Q: The target is a SnoaL-like domain-containing protein from Actinomycetes.

Target sequence: MHPFRQAVENGDLAAAEALFADDVVFTSPIAFKPYPGKAVTAAFLRGAARVFEDFQYVREIVNVDGRDHALVFTAKVKGRVVHGCDFLHLNEDGLIDELTVMVRPLSAATALSEAMGAQFDRIQQEALGG

Starting binder: SAVRRPFTPRELRGLARQASRAEAFLRARGAGPGEIRRKTKIALWMDLPWVGMDDIDVDYAYEVVQRYLRR

Computed backbone of the complex, before any changes:
């Protein structure tokens, strides 16, 4: 089990954030353009943690060299069931330098977009303060 | 690839408002000019998807917004 999964499952977002490389690139399930940097990535992680209900990782797939992890999850957003995957890439120091999140179905992704949008000012201030 | 196009007046006012808010927040916390520039670009980068401008080049958007604010 990757430490990021353990940290998220324990609700220890500070521990999860410590696993990001400073130059991590975050690709959200909503926006086309990836976001650069640990501060922005951590802000989105904290926002997602406030939005997702009943969050649970249900499968982990690791490639042969251990550098790529796929963490499949289920959750709810405003009562809608969401299936998603957190794709992690690890750099040579074992830190996460790429985080890509994908979700389905469309109705759950739309609900997620709306819920994150409602928190946008807070997420942005967290990103700028970090 | 990132797009560089003229902004509508509504788009420009919205982005300018967001940039000004980010700059005021950063100045209140003692940020210097370099940090303000960098983090205001981040704020615009975060905002573009929510206002239907997800495809826009953020460096371009920043420059356009700064010219508007300095007029």
């Amino acid at each position: 089990m990757h430490p990021f999964r353990q940290a998220v499952e324990n609700g220890d977002l500070a521990a999860a954030e410590a696993l990001f490389a400073d130059d991590v690139v975050f690709t959200s399930p909503i926006a086309f353009k990836p976001y650069p940097g640990k501060a922005v990535t951590a802000a989105f992680l904290r926002g997602a943690a406030r939005v997702f209900e009943d969050f649970q990782y249900v499968r982990e797939i690791v490639n042969v060299d251990g550098r790529d992890h796929a963490l499949v999850f289920t959750a709810k957003v405003k009562g809608r069931v969401v299936h998603g995957c957190d794709f992690l890439h690890l750099n040579e120091d074992g830190l996460i330098d790429e985080l890509t999140v994908m979700v389905r179905p469309l109705s759950a992704a739309t609900a997620l977009s709306e819920a994150m949008g409602a928190q946008f000012d807070r997420i942005q201030q967290e990103a700028l303060g970090g | 690839s990132a797009v560089r196009r003229p902004f509508t007046p509504r788009e420009l006012r919205g982005l300018a408002r967001q940039a000004s808010r980010a700059e005021a927040f950063l100045r209140a916390r003692g940020a210097g000019p370099g940090e303000i520039r960098r983090k205001t670009k981040i704020a615009l980068w975060m905002d573009l998807p929510w206002v239907g401008m997800d495809d826009i080049d953020v460096d371009y958007a920043y420059e356009v917004v700064q010219r508007y604010l300095r007029r």

A: All structures and changes in binding discussed here are predictions, not measurements.

Q: What does A43->L, in the binder's second helix, do?

A: Computed binding goes down sharply. A43 lies against the target's Q124 and L128, and its backbone hydrogen-bonds to Q124. With leucine, the binder has no reliable placement on the target, which suggests that there is little room for a larger side chain here.

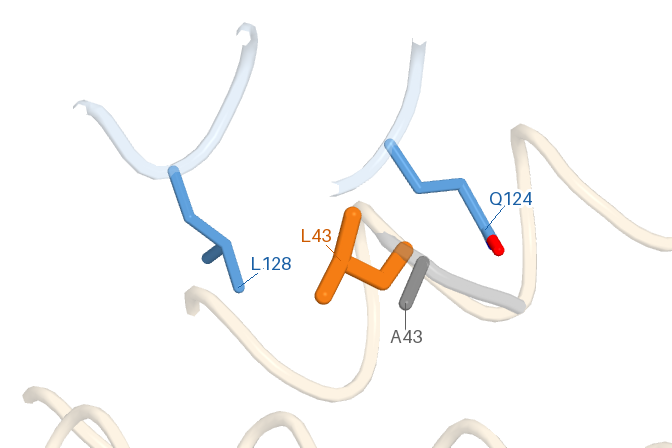
A43->L beside target Q124 and L128, with the old side chain gray, the new one orange and target residues blue. These views use one predicted model apiece and draw its polar contacts as dashes; the discussion ignores those that don't recur across predictions.

Q: And M46->N, further along that helix?

A: Predicted affinity decreases greatly. M46 reaches into a mostly hydrophobic pocket formed by target Y35, V40, F44, F120, I123, Q124 and A127. Asparagine is shorter and polar, probably a poor match for that lining, and no dependable bound structure emerges.

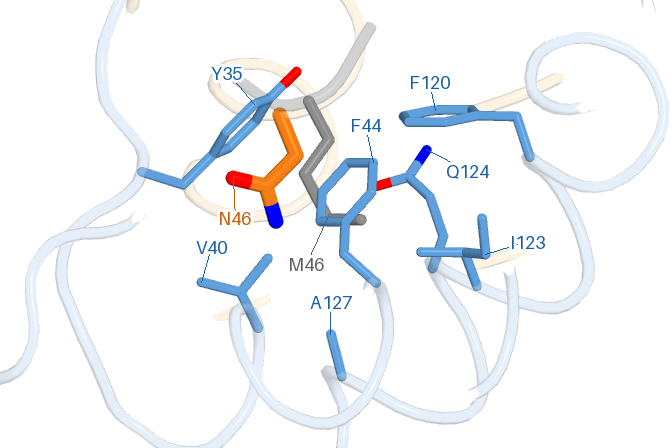
M46->N among target Y35, V40, F44, F120, I123, Q124 and A127.

Q: How does A43->K fare?

A: It badly underperforms the starting design in silico, and how it would sit on the target is uncertain. A long, charged lysine is presumably hard to accommodate where alanine's methyl group meets target Q124 and L128.

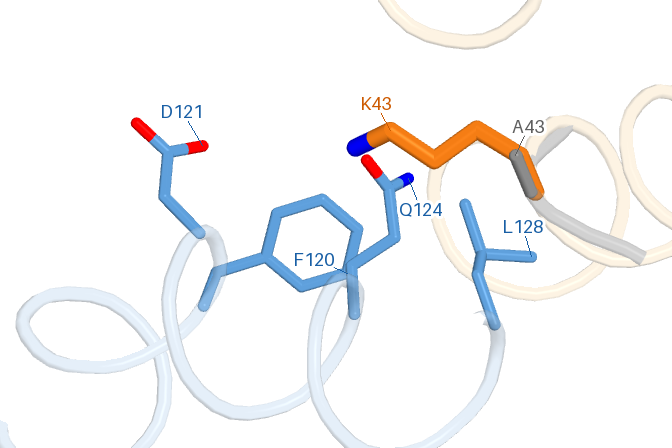
A43->K, superimposed on the earlier design's pose, with target F120, D121, Q124 and L128.

Q: What about D47->A, also in the second helix?

A: The predicted effect is strongly positive, making this the best design so far. Both side chains touch target F120, but alanine offers the aromatic ring a methyl group where aspartate places a charge that is costly to shield from water. That relief may explain the gain. Elsewhere, binder W50 adds a hydrogen bond to the backbone of target S113, and binder V58 meets target K33.

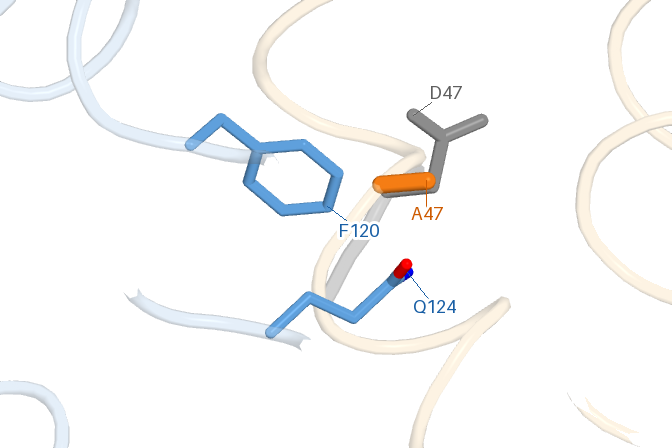
D47->A next to target F120 and Q124.

Q: With A47 carried forward, what happens with Q18->L in the first helix?

A: The edit is expected to reduce affinity substantially. Q18 hydrogen-bonds to target Q124, which leucine's side chain cannot do, and leucine rests on target F120 instead. Binder W45 and W50 also lose hydrogen bonds to the target's backbone. The new nonpolar contact apparently does not repay these losses.

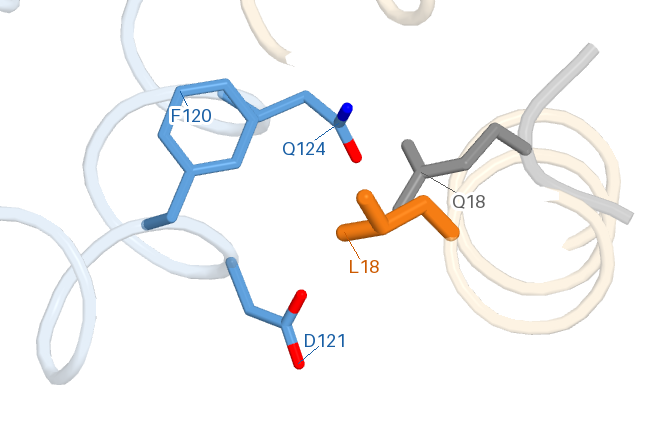
Q18->L near target F120, D121 and Q124.

Q: What comes of M46->W?

A: Computed binding goes down steeply from the best design so far. The variant cannot be placed with confidence, so its contacts are unknown. In this design, a rigid indole may be unable to settle into the pocket around target V40, F44 and I123 as flexible methionine does.

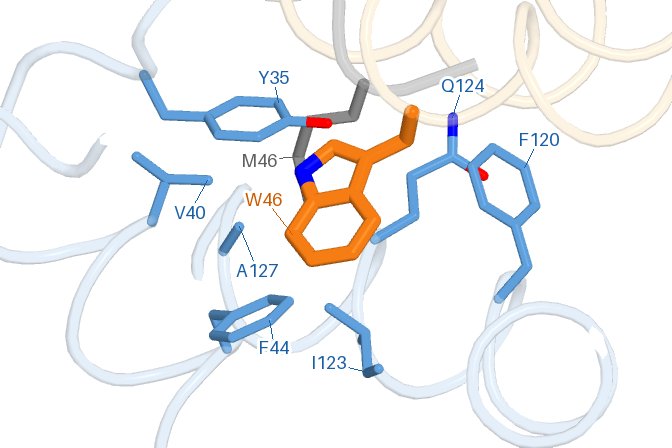
M46->W with target Y35, V40, F44, F120, I123, Q124 and A127.

Q: And A47->G?

A: Predicted affinity is essentially unchanged, and alanine stays. Glycine only grazes target F120, and some other contacts shift, including the loss of binder Q18's hydrogen bond to target Q124. Since the methyl group is dispensable, the earlier gain probably comes mainly from removing aspartate.

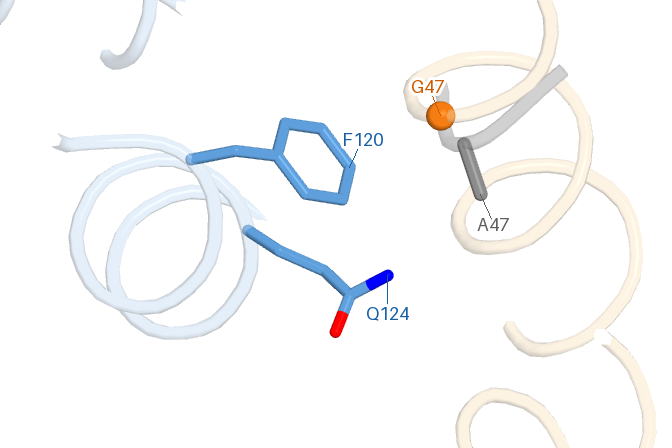
A47->G beside target F120 and Q124.

Q: What does A43->L do now that A47 is present?

A: Its predicted effect is again strongly negative. This time a bound structure is modelled, in which leucine keeps alanine's contacts with target Q124 and L128. However, binder F25 loses touch with target G129, as does binder V58 with target K33. The extra bulk may nudge the binder out of position, though these small changes do not fully explain so large a drop.

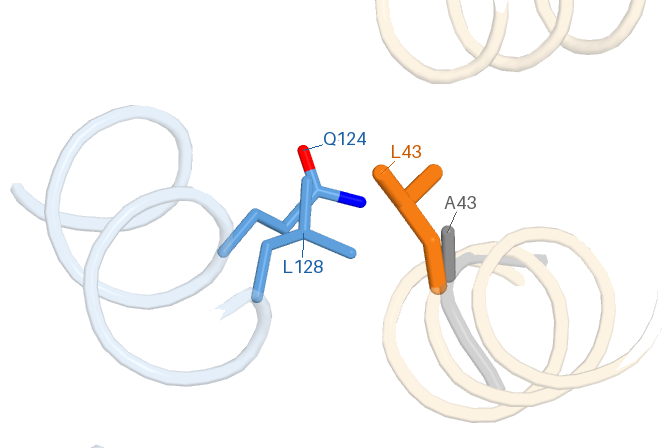
A43->L against target Q124 and L128.

Q: How about P49->I, in the second helix?

A: It outperforms the best design so far in silico and takes its place. Proline touches target A31, whereas isoleucine leans on target Y35, a suitable partner for a branched hydrophobic side chain. Binder R17 gains a salt bridge to target D121, binder I42 reaches target L128, and binder D54 hydrogen-bonds to the backbone of target K33. Binder W45 lets go of target K33 and P34. The benefit may therefore come partly from the whole binder resettling.

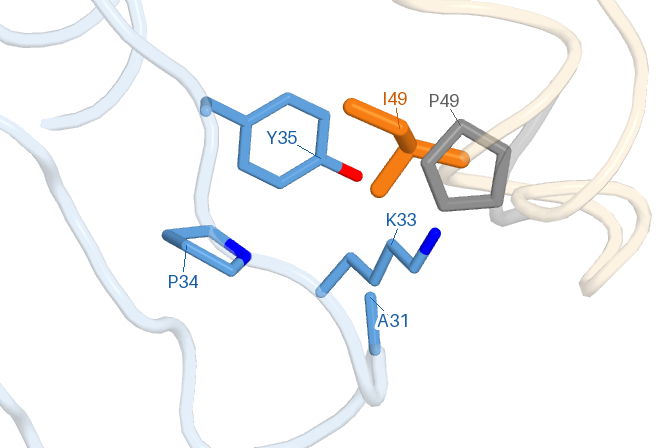
P49->I, with the old binder superimposed on the new pose, near target A31, K33, P34 and Y35.

Q: Starting from A47 and I49, what is the effect of I49->A?

A: Predicted affinity decreases markedly. Alanine still touches target Y35 and also meets K33, but binder D54 loses its new hydrogen bond to the K33 backbone. Other contacts appear, so the picture is mixed. Plausibly a methyl group covers too little of the tyrosine ring.

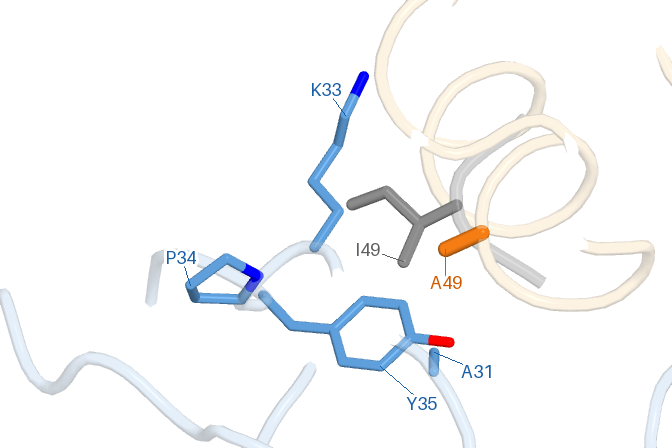
I49->A alongside target A31, K33, P34 and Y35.

Q: What if Q18->Y is combined with D54->H, in the loop after the second helix?

A: Computed binding goes down. Tyrosine trades the hydrogen bond to target Q124 for contact with F120, much as leucine does. Histidine lies against target F32 and K33 and keeps the hydrogen bond made by its own backbone, but lacks aspartate's bond to the K33 backbone. Either lost bond could matter, and this trial cannot separate them.

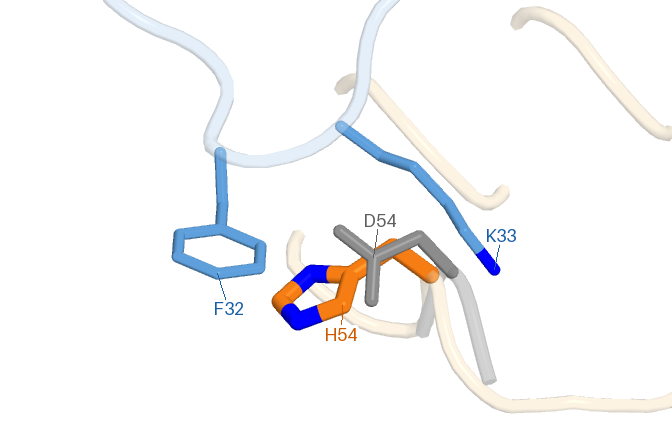
D54->H beside target F32 and K33.

Q: What does A43->G give?

A: It underperforms in silico. The backbone hydrogen bond to target Q124 survives, but the snug contact with Q124 and L128 goes with the methyl group. Glycine also tends to destabilize helices. Taken with leucine and lysine, this suggests that alanine is about the size this spot accommodates.

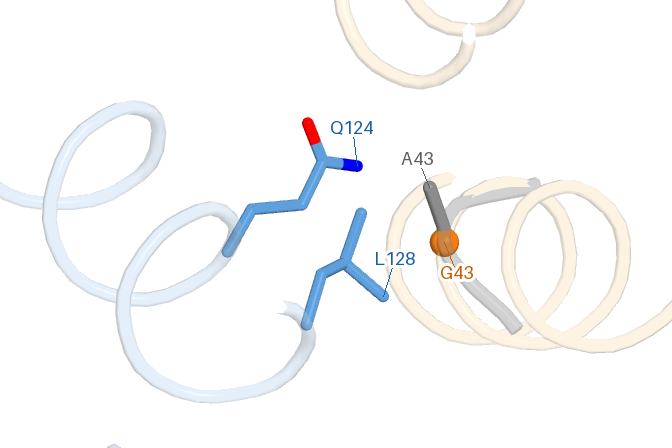
A43->G next to target Q124 and L128.

Q: And F25->A, in the first helix?

A: This is expected to reduce affinity greatly. The phenyl ring covers target Q125 and L128 near the end of a target helix, while alanine scarcely reaches Q125. Binder R29 picks up a hydrogen bond to the backbone of target L128, but that seems insufficient to offset the lost surface and the loss of binder D54's bond to the target K33 backbone.

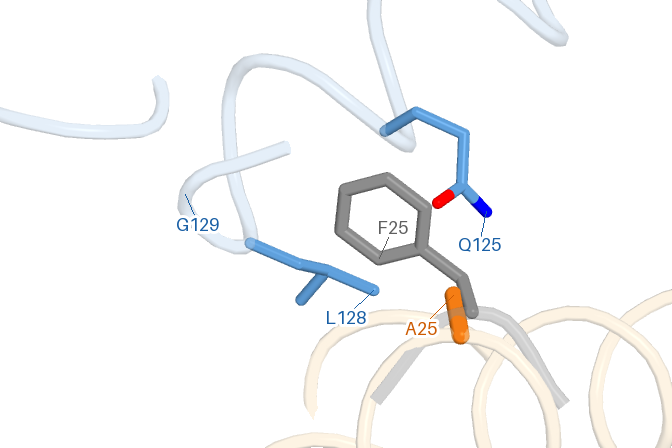
F25->A near target Q125, L128 and G129.

Q: How does M46->W behave in the design carrying both A47 and I49?

A: The predicted effect is roughly neutral, so methionine stays. Tryptophan keeps target V40, Q124 and A127, gives up F44 and I123, and adds Y35 and L128. Binder Q18 and K39 lose hydrogen bonds to the target. The contrast with the earlier tryptophan trial suggests that the arrangement adopted with I49 can accommodate the indole, so an edit's effect can depend on its neighbors.

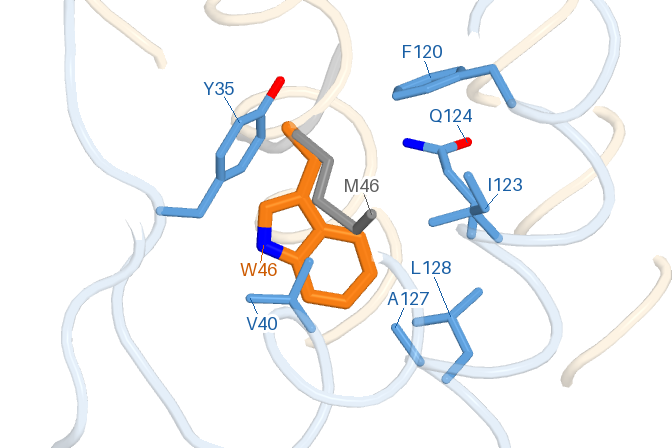
M46->W among target Y35, V40, F120, I123, Q124, A127 and L128.

Q: What about F25->V?

A: Computed binding goes down a long way. Valine behaves like alanine, hardly brushing target Q125 and missing L128, with the same hydrogen bond changes at binder R29 and D54. Being hydrophobic is apparently not enough when the side chain is too short to span the gap.

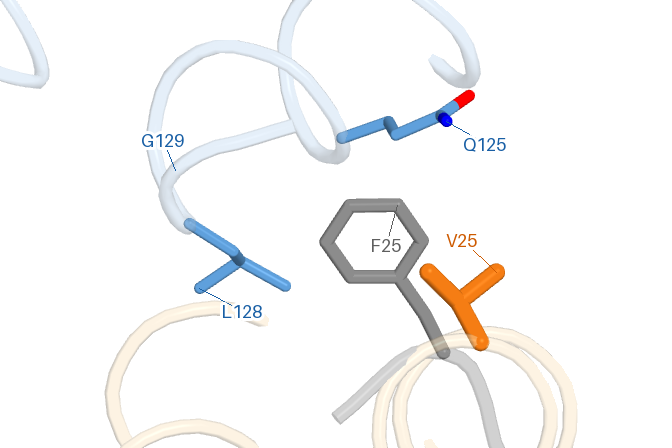
F25->V with target Q125, L128 and G129.

Q: What happens with I49->P and D54->P together?

A: The pair underperforms by a wide margin in silico. Position 49 moves from target Y35 back to A31, and the contacts gained by binder R17 and I42 disappear. P54, which has no backbone NH to donate, makes no lasting contact where aspartate holds target K33. Undoing the favorable isoleucine probably explains part of the drop, but D54->P is not tested alone.

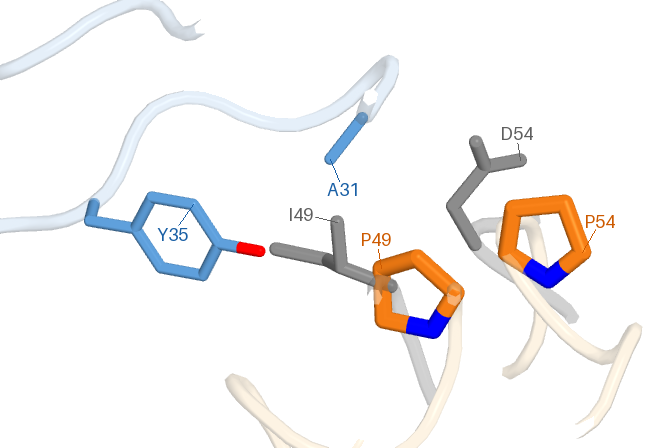
I49->P and D54->P, with the old binder superimposed on the new pose, near target A31 and Y35.

Q: And M46->Y?

A: Predicted affinity decreases sharply. Tyrosine contacts target Y35, V40, Q124 and A127, but misses F44 and I123, which methionine reaches. Binder Q18 and D54 each lose a hydrogen bond, and binder F25 slips off target L128. Tryptophan misses the same pocket residues without penalty in this design, so the cause may lie in those wider shifts or in placing a hydroxyl in nonpolar surroundings.

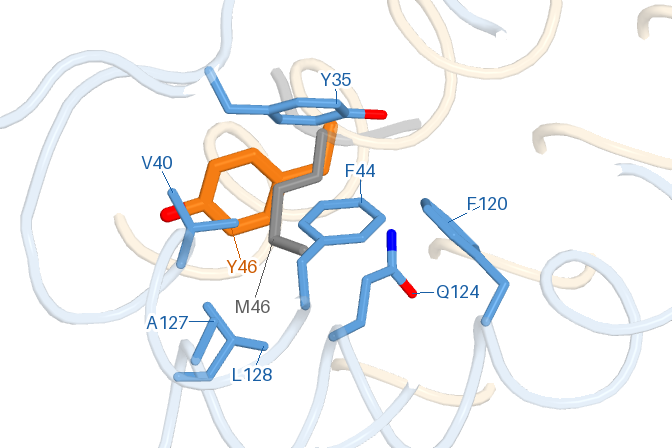
M46->Y among target Y35, V40, F44, F120, Q124, A127 and L128.

Q: What is the outcome of F25->Q with A47->Y?

A: Together they are expected to enhance affinity, and both are kept. Glutamine gives up phenylalanine's contact with target L128, but is long enough to lie against Q125 and hydrogen-bond to its backbone. Tyrosine rests on target F120, which A47 only skims in this design, bringing two aromatic rings together. Binder R29 bonds to the backbone of target L128, while binder W45 and M46 regain target K33 and F120, respectively. Neither edit is tested alone, so the credit belongs to the pair.

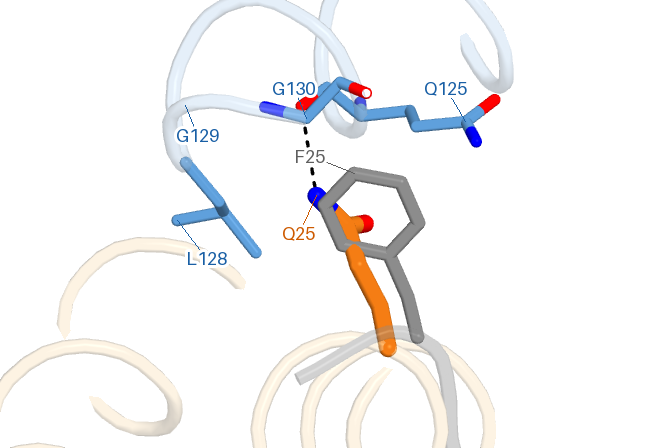
F25->Q beside target Q125, L128, G129 and G130.

Q: Which design is best overall?

A: The one carrying F25->Q, D47->Y and P49->I relative to the start. It far outperforms the starting binder in silico, and its interface is predicted with confidence.

Its sequence: SAVRRPFTPRELRGLARQASRAEAQLRARGAGPGEIRRKTKIALWMYLIWVGMDDIDVDYAYEVVQRYLRR

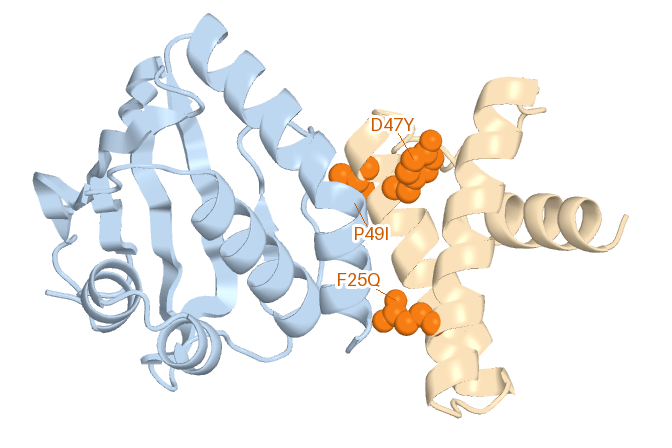
The whole final complex, with the target pale blue, the binder pale orange and the side chains that differ from the start as orange spheres.

Q: What does this target want from a binder?

A: The predictions favor a hydrophobic center on the binder's second helix. Flexible M46 fills the pocket around target V40, F44 and I123, small A43 fits against target Q124 and L128, and branched I49 covers target Y35. Position 47 does best uncharged beside target F120, with tyrosine in the best design. W50 lies across target F44, M116, G117 and F120, although no edit probes it.

Around that center, they favor polar side chains that reach specific partners: binder Q18 to target Q124, R17 and R21 to target D121, R29 to the backbone of target L128, and D54 to target K33. Position 25 seems to need enough length to meet target Q125, as phenylalanine does, or glutamine in the design with Y47.

They disfavor aspartate at 47, bulky residues or glycine at 43, short side chains at 25, alanine or proline at 49, and leucine at 18. At 46, asparagine and tyrosine are predicted to cost affinity, and tryptophan is at best neutral. Replacing D54 also looks risky, though that evidence comes only from paired edits.